Client: The target is a STAS domain-containing protein from Methanosphaera.

Target sequence: MVKELEVVNIIPRILSIGEIAKELFKEINKISDNEIILNFKGVEYMCVSFAQEYGHQKKLSKKKITETNISKENENLLNLSKNLYIY

Starting nanobody, numbered sequentially along the chain: QVQLQESGGGLVQAGGSLRLSCAASEHTDSIKKTGWFRQAPGKEREFVAAIFSSNGSTYYADSVKGRFTISRDNAKRTQYLQMSSLKPEDTAVYYCAASDSYLTPYRPEYFDYWGQGTQVTVSS

Structure prediction before any mutation:
Amino acid sequence: MVKELEVVNIIPRILSIGEIAKELFKEINKISDNEIILNFKGVEYMCVSFAQEYGHQKKLSKKKITETNISKENENLLNLSKNLYIY
Amino acid sequence: QVQLQESGGGLVQAGGSLRLSCAASEHTDSIKKTGWFRQAPGKEREFVAAIFSSNGSTYYADSVKGRFTISRDNAKRTQYLQMSSLKPEDTAVYYCAASDSYLTPYRPEYFDYWGQGTQVTVSS
């Protein structure tokens, strides 16, 4: 089954540190559905450290994660984080 | 275990101001966010404002933006809600809350510690 989640119902609208991404995926992993649509409507800001940790957590997840309603700026940030070195 | 105690509530005329305080019983290294909720009679508890300890980011309900300011005094383990331009609709019991997580501040279920509440009454 596919489940859609509005991320601002789970995490803040200002995504200012990577730990927020860790906490987001902890909540996602509690859900039994294997396909998750993360709806980014309402996100006001995303920093590099969040984007990097998000990409890391997404790679670790066994779920199929799809993003919707991402601003072009934040989409570019997520794409850039896929190509950065991650500790 | 963190204990929270509100103070500063009372009766005020519309257009007036109040400052609510929330003191924590002990040092709070694990606390990631603190905030305020309110509950009017017969209504559900609703979000008012929050502040995150990491960078001081603040969040406000649309109904209070521009009128309320949340702040924190780390040395005193105290947070404040400065309320200005008060309206009768702001009448409620105000609760201080805190949490060990960075999850959304808009939902009361994401807060772990709660005060007992302080009454704010705004007369017309």

Consultant: All structures and binding effects discussed here are predicted by computation, not measured in a laboratory.

Client: What happens in the first round, with Y102->L/T104->A in the binder's CDR3?

Consultant: Computed binding is about unchanged, so the starting design remains the current lead. Like tyrosine, L102 lies against target I17, E19, I20 and E23. A104 loses contact with target N9 but keeps the backbone hydrogen bond to I10. Binder Y106 gains bonds to the target backbone at V8 and I11, which may compensate.

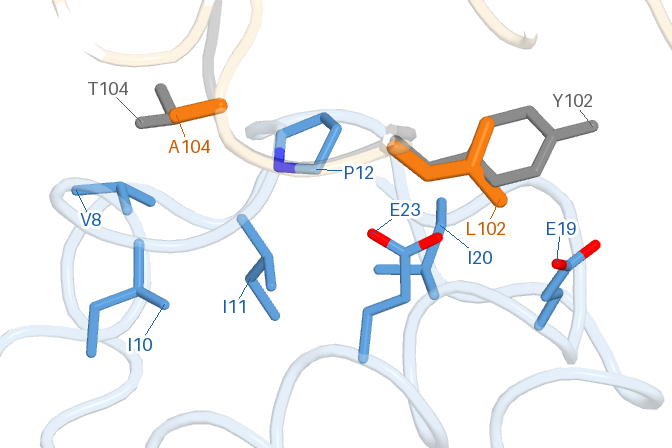
Y102->L/T104->A near target V8, I10, I11, E19, I20 and E23, with old side chains gray, new ones orange and target residues blue. These views use one predicted model apiece and draw its polar contacts as dashes; the discussion ignores those that don't recur across predictions.

Client: How about Y102->A/Y106->Q, also in CDR3?

Consultant: This is predicted to bind worse. A102 keeps target I20 and its backbone bond to E23, but no longer reaches I17 or E19. Q106 only grazes target R13, where tyrosine rests against it. Lost contact surface is a likely cause, and either mutation could contribute.

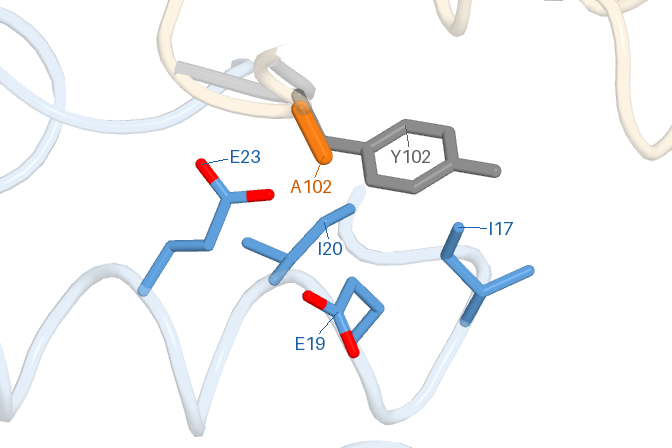
Y102->A beside target I17, E19, I20 and E23.

Client: And F52->Y/D100->K, in CDR2 and CDR3?

Consultant: Computed binding goes up, making this the current lead. Either ring at 52 sits against target P12, a common pairing of aromatic and proline rings, and neither residue at 100 has a stable target contact. The contacts do not explain the gain or show which mutation supplies it.

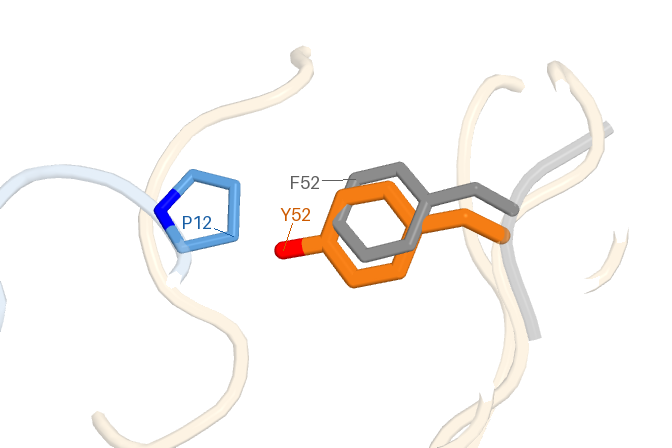
F52->Y beside target P12.

Client: What does N55->D in CDR2 do?

Consultant: Its predicted effect is positive, and it joins the current lead. Asparagine only brushes target I14 and S16, whereas aspartate settles against S16 and hydrogen-bonds to it. The two side chains are similar in size, so the gain probably comes from the carboxylate being a stronger hydrogen-bond acceptor.

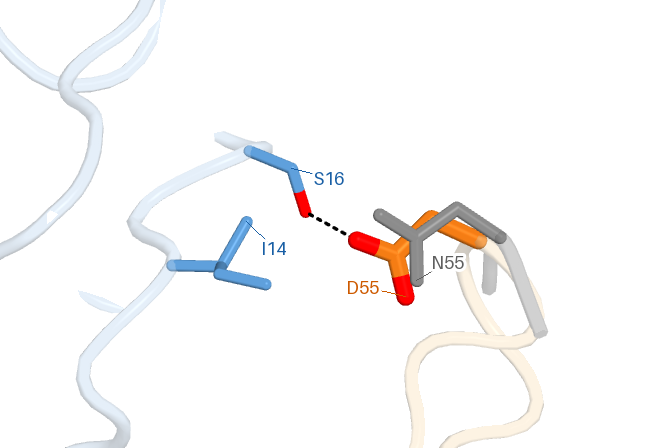
N55->D with target I14 and S16.

Client: What comes of Y52->F/Y102->F?

Consultant: The pair is a poorer predicted binder, so both tyrosines stay. F52 still meets target P12, and F102 still covers target I17, E19, I20 and E23, although binder D55 sits less closely against target S16. Each mutation removes only a hydroxyl, which suggests that at least one hydroxyl is useful, but neither has a visible bonding partner on the target.

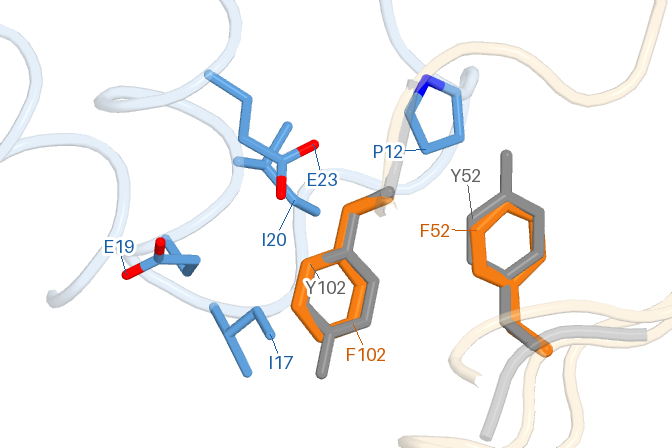
Y52->F/Y102->F with target P12, I17, E19, I20 and E23.

Client: What about S57->V in CDR2?

Consultant: It is predicted to be tolerated, with no clear gain, and is not carried forward. Valine makes a hydrophobic contact with target I14, which serine hardly reaches. Meanwhile, binder R107 loses its bond to the backbone of target N9, so the changes may cancel.

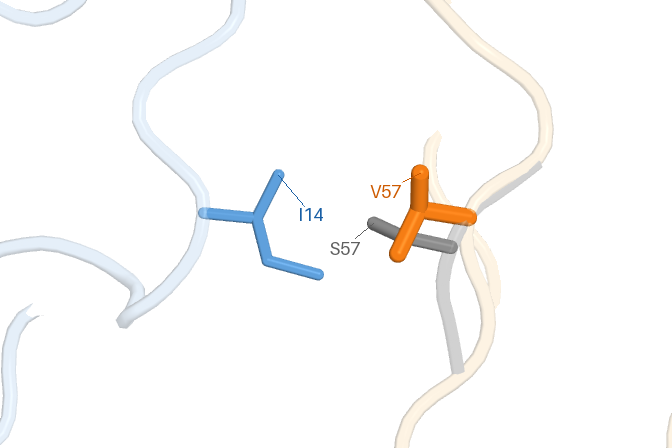
S57->V beside target I14.

Client: How does S54->H/S101->N, in CDR2 and CDR3, fare?

Consultant: It is predicted to bind better and becomes the current lead. Serine at 54 scarcely reaches target S16 and I17, while the larger histidine hydrogen-bonds to S16 and rests its ring against I17. Position 101 only skims target E23 with either residue. Elsewhere, binder Y110 gains a bond to target E27, though binder D55 and L103 lose some contact. Histidine's fit to this mixed polar and nonpolar patch is a plausible cause, but the round does not separate the two mutations.

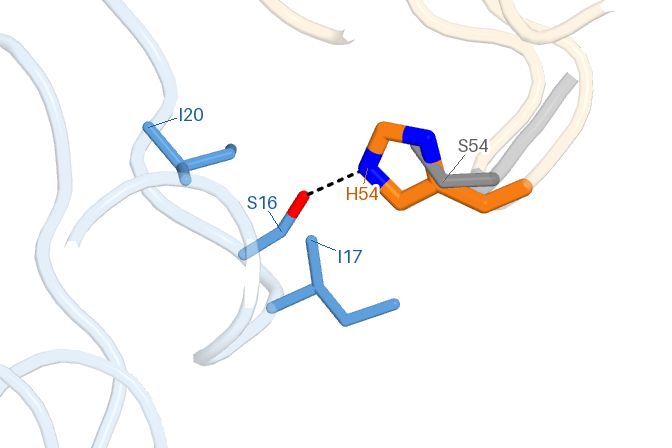
S54->H near target S16, I17 and I20.

Client: What follows from Y59->Q/Y110->R, again in CDR2 and CDR3?

Consultant: Computed binding goes down sharply. Y59 lies against target P12 and R13 and bonds to the backbone of I14, while glutamine manages only a faint touch on R13. R110 gives up tyrosine's contact and bond with target E27, bonding instead to the backbone of target N9. Both tyrosines combine a broad ring with a hydrogen bond, so either loss could be costly.

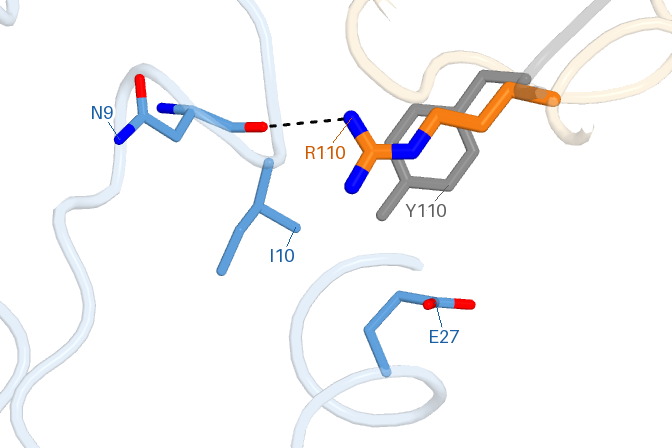
Y110->R with target N9, I10 and E27.

Client: And T104->I/Y106->F in CDR3?

Consultant: The predicted effect is strongly negative. I104 keeps the backbone bond to target I10 and adds contact with P12, but loses threonine's bond to the backbone of V8. F106 loses tyrosine's bond to target R13, and binder L103 comes away from target E23. Both mutations remove a hydroxyl, and the added nonpolar contact apparently cannot make up for it.

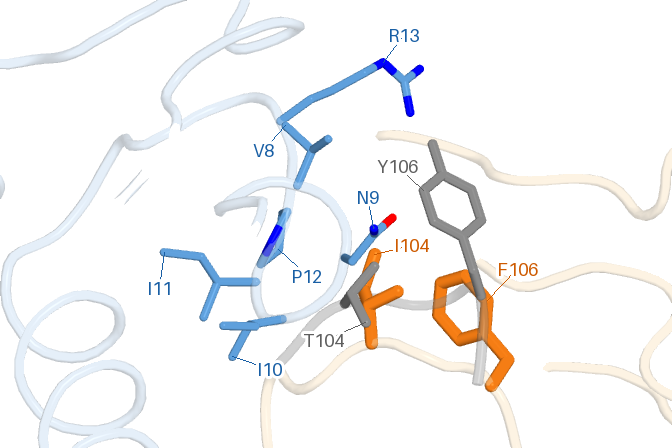
T104->I/Y106->F along target V8 to R13.

Client: What is the result of D55->T/T104->Q?

Consultant: It is a far poorer predicted binder. T55 loses aspartate's hydrogen bond to target S16. Q104 bonds to the target backbone at N9 in place of V8, while keeping the bond to I10. Binder Y59 also loses target P12, and binder Y110 its bond to target E27. The missing carboxylate, the longer side chain at 104, or both may be responsible.

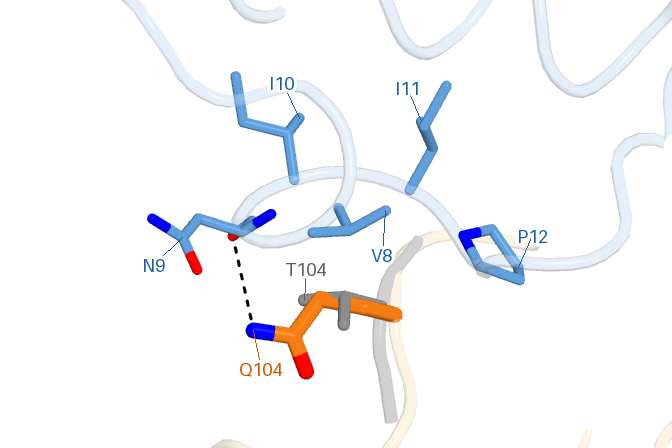
T104->Q along target V8 to P12.

Client: How about Y52->F/T104->W?

Consultant: This is predicted to bind much worse. F52 stays on target P12. W104 spreads over target V8 to I11 but lacks threonine's bond to V8, and binder Y110 again loses its bond to target E27. A bulky residue so close to the target backbone may shift CDR3, though the mutation at 52 could share the blame.

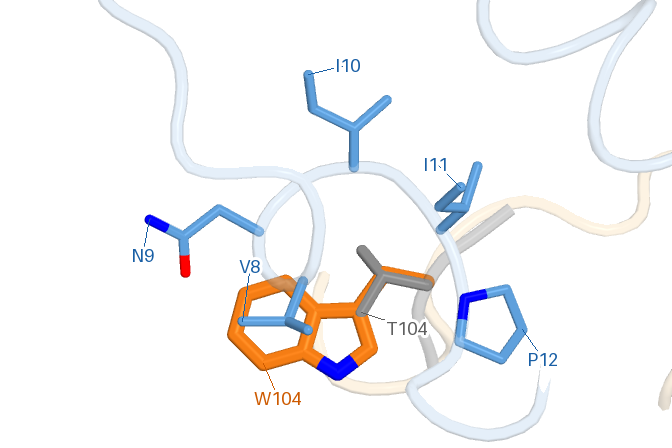
T104->W beside target V8, N9, I10, I11 and P12.

Client: What happens with Y102->L/L103->P in CDR3?

Consultant: Computed binding goes far down, and the variant cannot be placed reliably on the target. In the current lead, L103 touches target E23 and E27, and the backbones of both 102 and 103 hydrogen-bond to E23. Proline has no backbone NH to donate and restricts the loop's shape. Since leucine at 102 is tolerated in the first round, albeit in another background, proline is the likelier cause.

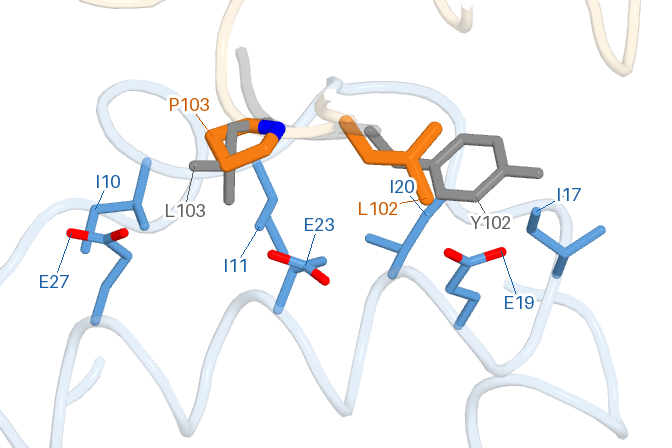
Y102->L/L103->P with target I10, I17, I20, E23 and E27.

Client: And Y102->D alone?

Consultant: It is predicted to be severely damaging, with no dependable bound structure. Tyrosine covers two target isoleucines, I17 and I20, and two glutamates, E19 and E23. Aspartate probably fails on both fronts, offering little nonpolar surface and bringing a negative charge to an acidic patch.

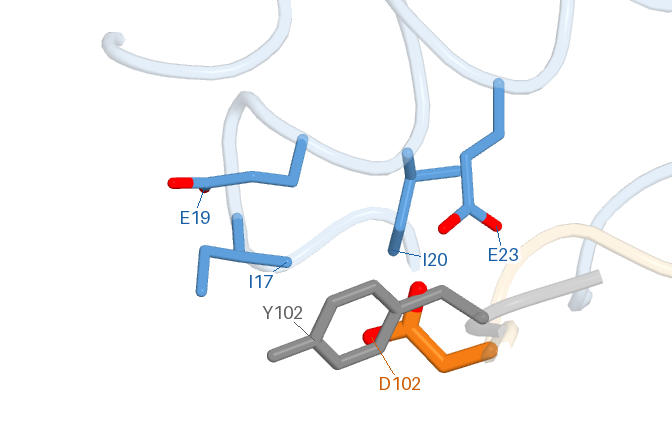
Y102->D laid onto the earlier design's pose, beside target I17, E19, I20 and E23.

Client: What does Y52->W in CDR2 do?

Consultant: The predicted effect is negative and large. Tryptophan still meets target P12, but binder Y59 loses contact with target R13, and binder Y110 loses its bond to target E27. The larger ring system may nudge the nanobody out of position, so keeping a local contact does not guarantee a good fit.

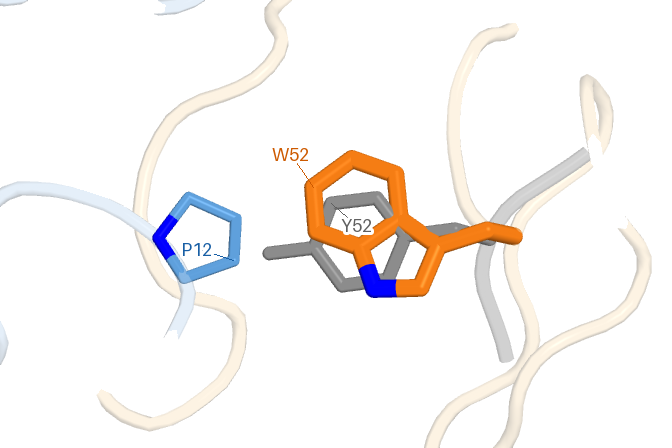
Y52->W beside target P12.

Client: What about N101->R/Y102->T in CDR3?

Consultant: The variant is predicted to bind far worse, and its placement is too uncertain to read new contacts. Arginine could in principle pair with target E23, which N101 only grazes. Threonine, however, is probably too short to cover the target surface from I17 to E23 as Y102 does. That fits the alanine and aspartate variants at 102, though arginine may contribute too.

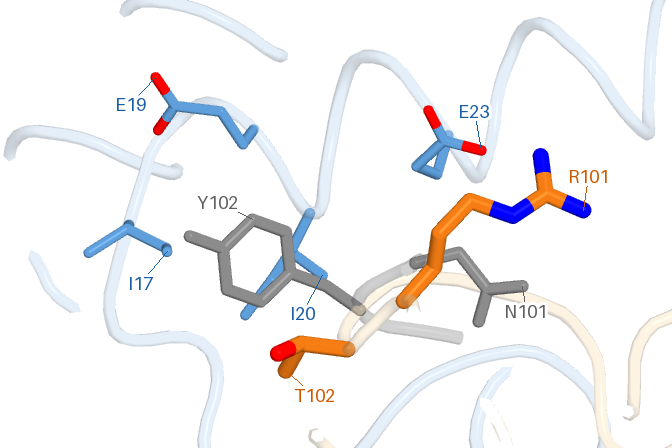
N101->R/Y102->T near target I17, E19, I20 and E23.

Client: How does H54->F/R107->Y, in CDR2 and CDR3, turn out?

Consultant: Computed binding goes down steeply. F54 keeps target I17 and adds I20, but cannot make histidine's hydrogen bond to S16. Y107 touches and bonds to target N9, replacing arginine's bond to that residue's backbone, and binder Y110 loses its bond to target E27. The lost polar interactions may outweigh the added ring contacts, but neither mutation is tested alone.

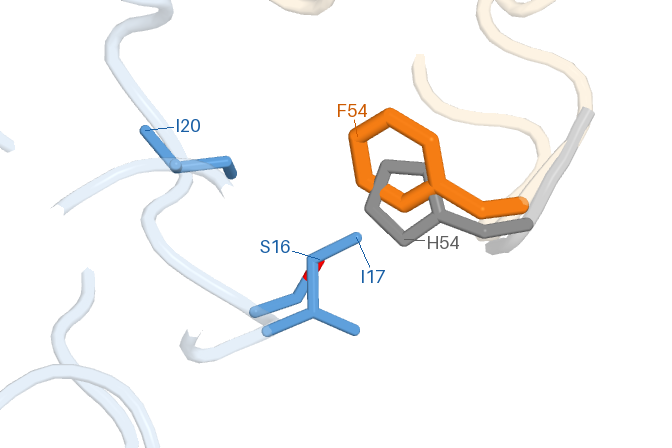
H54->F with target S16, I17 and I20.

Client: And N101->Q on its own?

Consultant: It is a poorer predicted binder. Glutamine has the same amide on a side chain one carbon longer, and both residues only brush target E23. The contacts do not explain the drop.

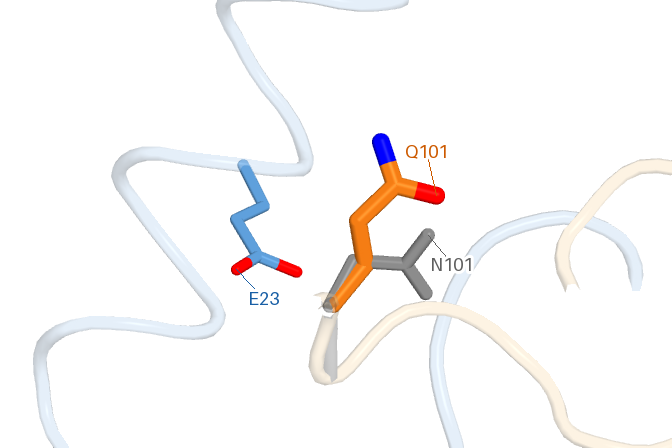
N101->Q beside target E23.

Client: What comes of Y52->L/D55->E in CDR2?

Consultant: The pair is predicted to be highly damaging. L52 still touches target P12, and E55 still bonds to target S16. However, binder H54 loses its own bond to S16, binder Y59 leaves target R13, and binder Y110 loses its bond to target E27. Removing the flat ring or lengthening the acid may disturb how the loops sit.

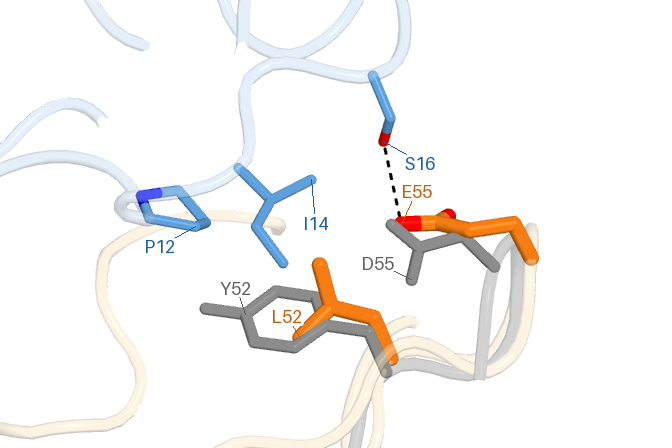
Y52->L/D55->E with target P12, I14 and S16.

Client: How about S57->E/N101->L, in CDR2 and CDR3?

Consultant: Computed binding goes down. E57 rests on target I14 and L101 on target E23, where the previous residues hardly reach, and binder L103 regains target I10. The new pairings are chemically mismatched, with a charge against a hydrophobic residue and a hydrophobic residue against a charge, which may be why more contact does not help.

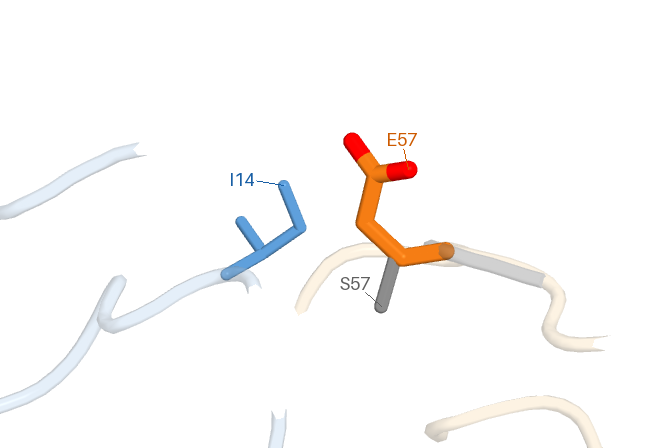
S57->E beside target I14.

Client: Which design is best overall?

Consultant: It is the lead from round seven, carrying F52->Y/S54->H/N55->D/D100->K/S101->N. It is predicted to bind far better than the starting nanobody, and its interface is modelled with confidence.

Final sequence: QVQLQESGGGLVQAGGSLRLSCAASEHTDSIKKTGWFRQAPGKEREFVAAIYSHDGSTYYADSVKGRFTISRDNAKRTQYLQMSSLKPEDTAVYYCAASKNYLTPYRPEYFDYWGQGTQVTVSS

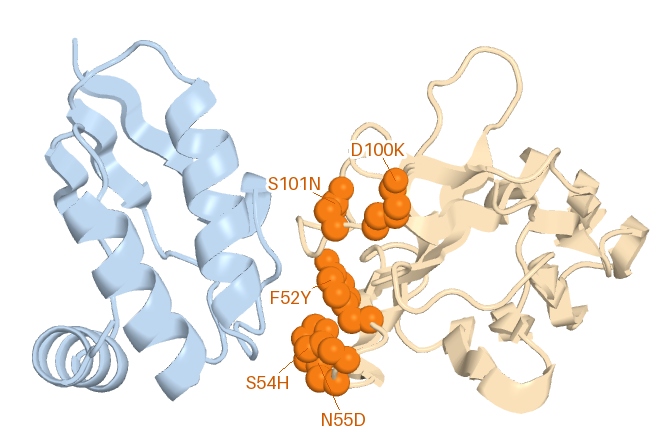
The whole final complex, with the target pale blue, the binder pale orange and side chains that differ from the start as orange spheres.

Client: What does this target want from a binder?

Consultant: In CDR2, the predictions favor tyrosine at 52 against target P12, histidine at 54 and aspartate at 55 both bonding to target S16, and tyrosine at 59 along target P12 to I14.

In CDR3, they favor a large, uncharged side chain at 102, with tyrosine the best supported, over target I17, E19, I20 and E23. Leucine at 103 keeps a backbone bond to E23, and a small residue at 104, here threonine, fits along the target backbone from V8 to I11. Binder Y106, R107 and Y110 add hydrogen bonds to target R13, N9 and E27, respectively. Asparagine is preferred to glutamine at 101 despite little contact, while the value of K100 is never isolated.

The predictions argue directly against aspartate at 102 and tryptophan at 52. With less certainty, because the mutations come in pairs, they also disfavor short side chains at 102, proline at 103, larger residues at 104, and trading hydrogen bonds for extra hydrophobic contact.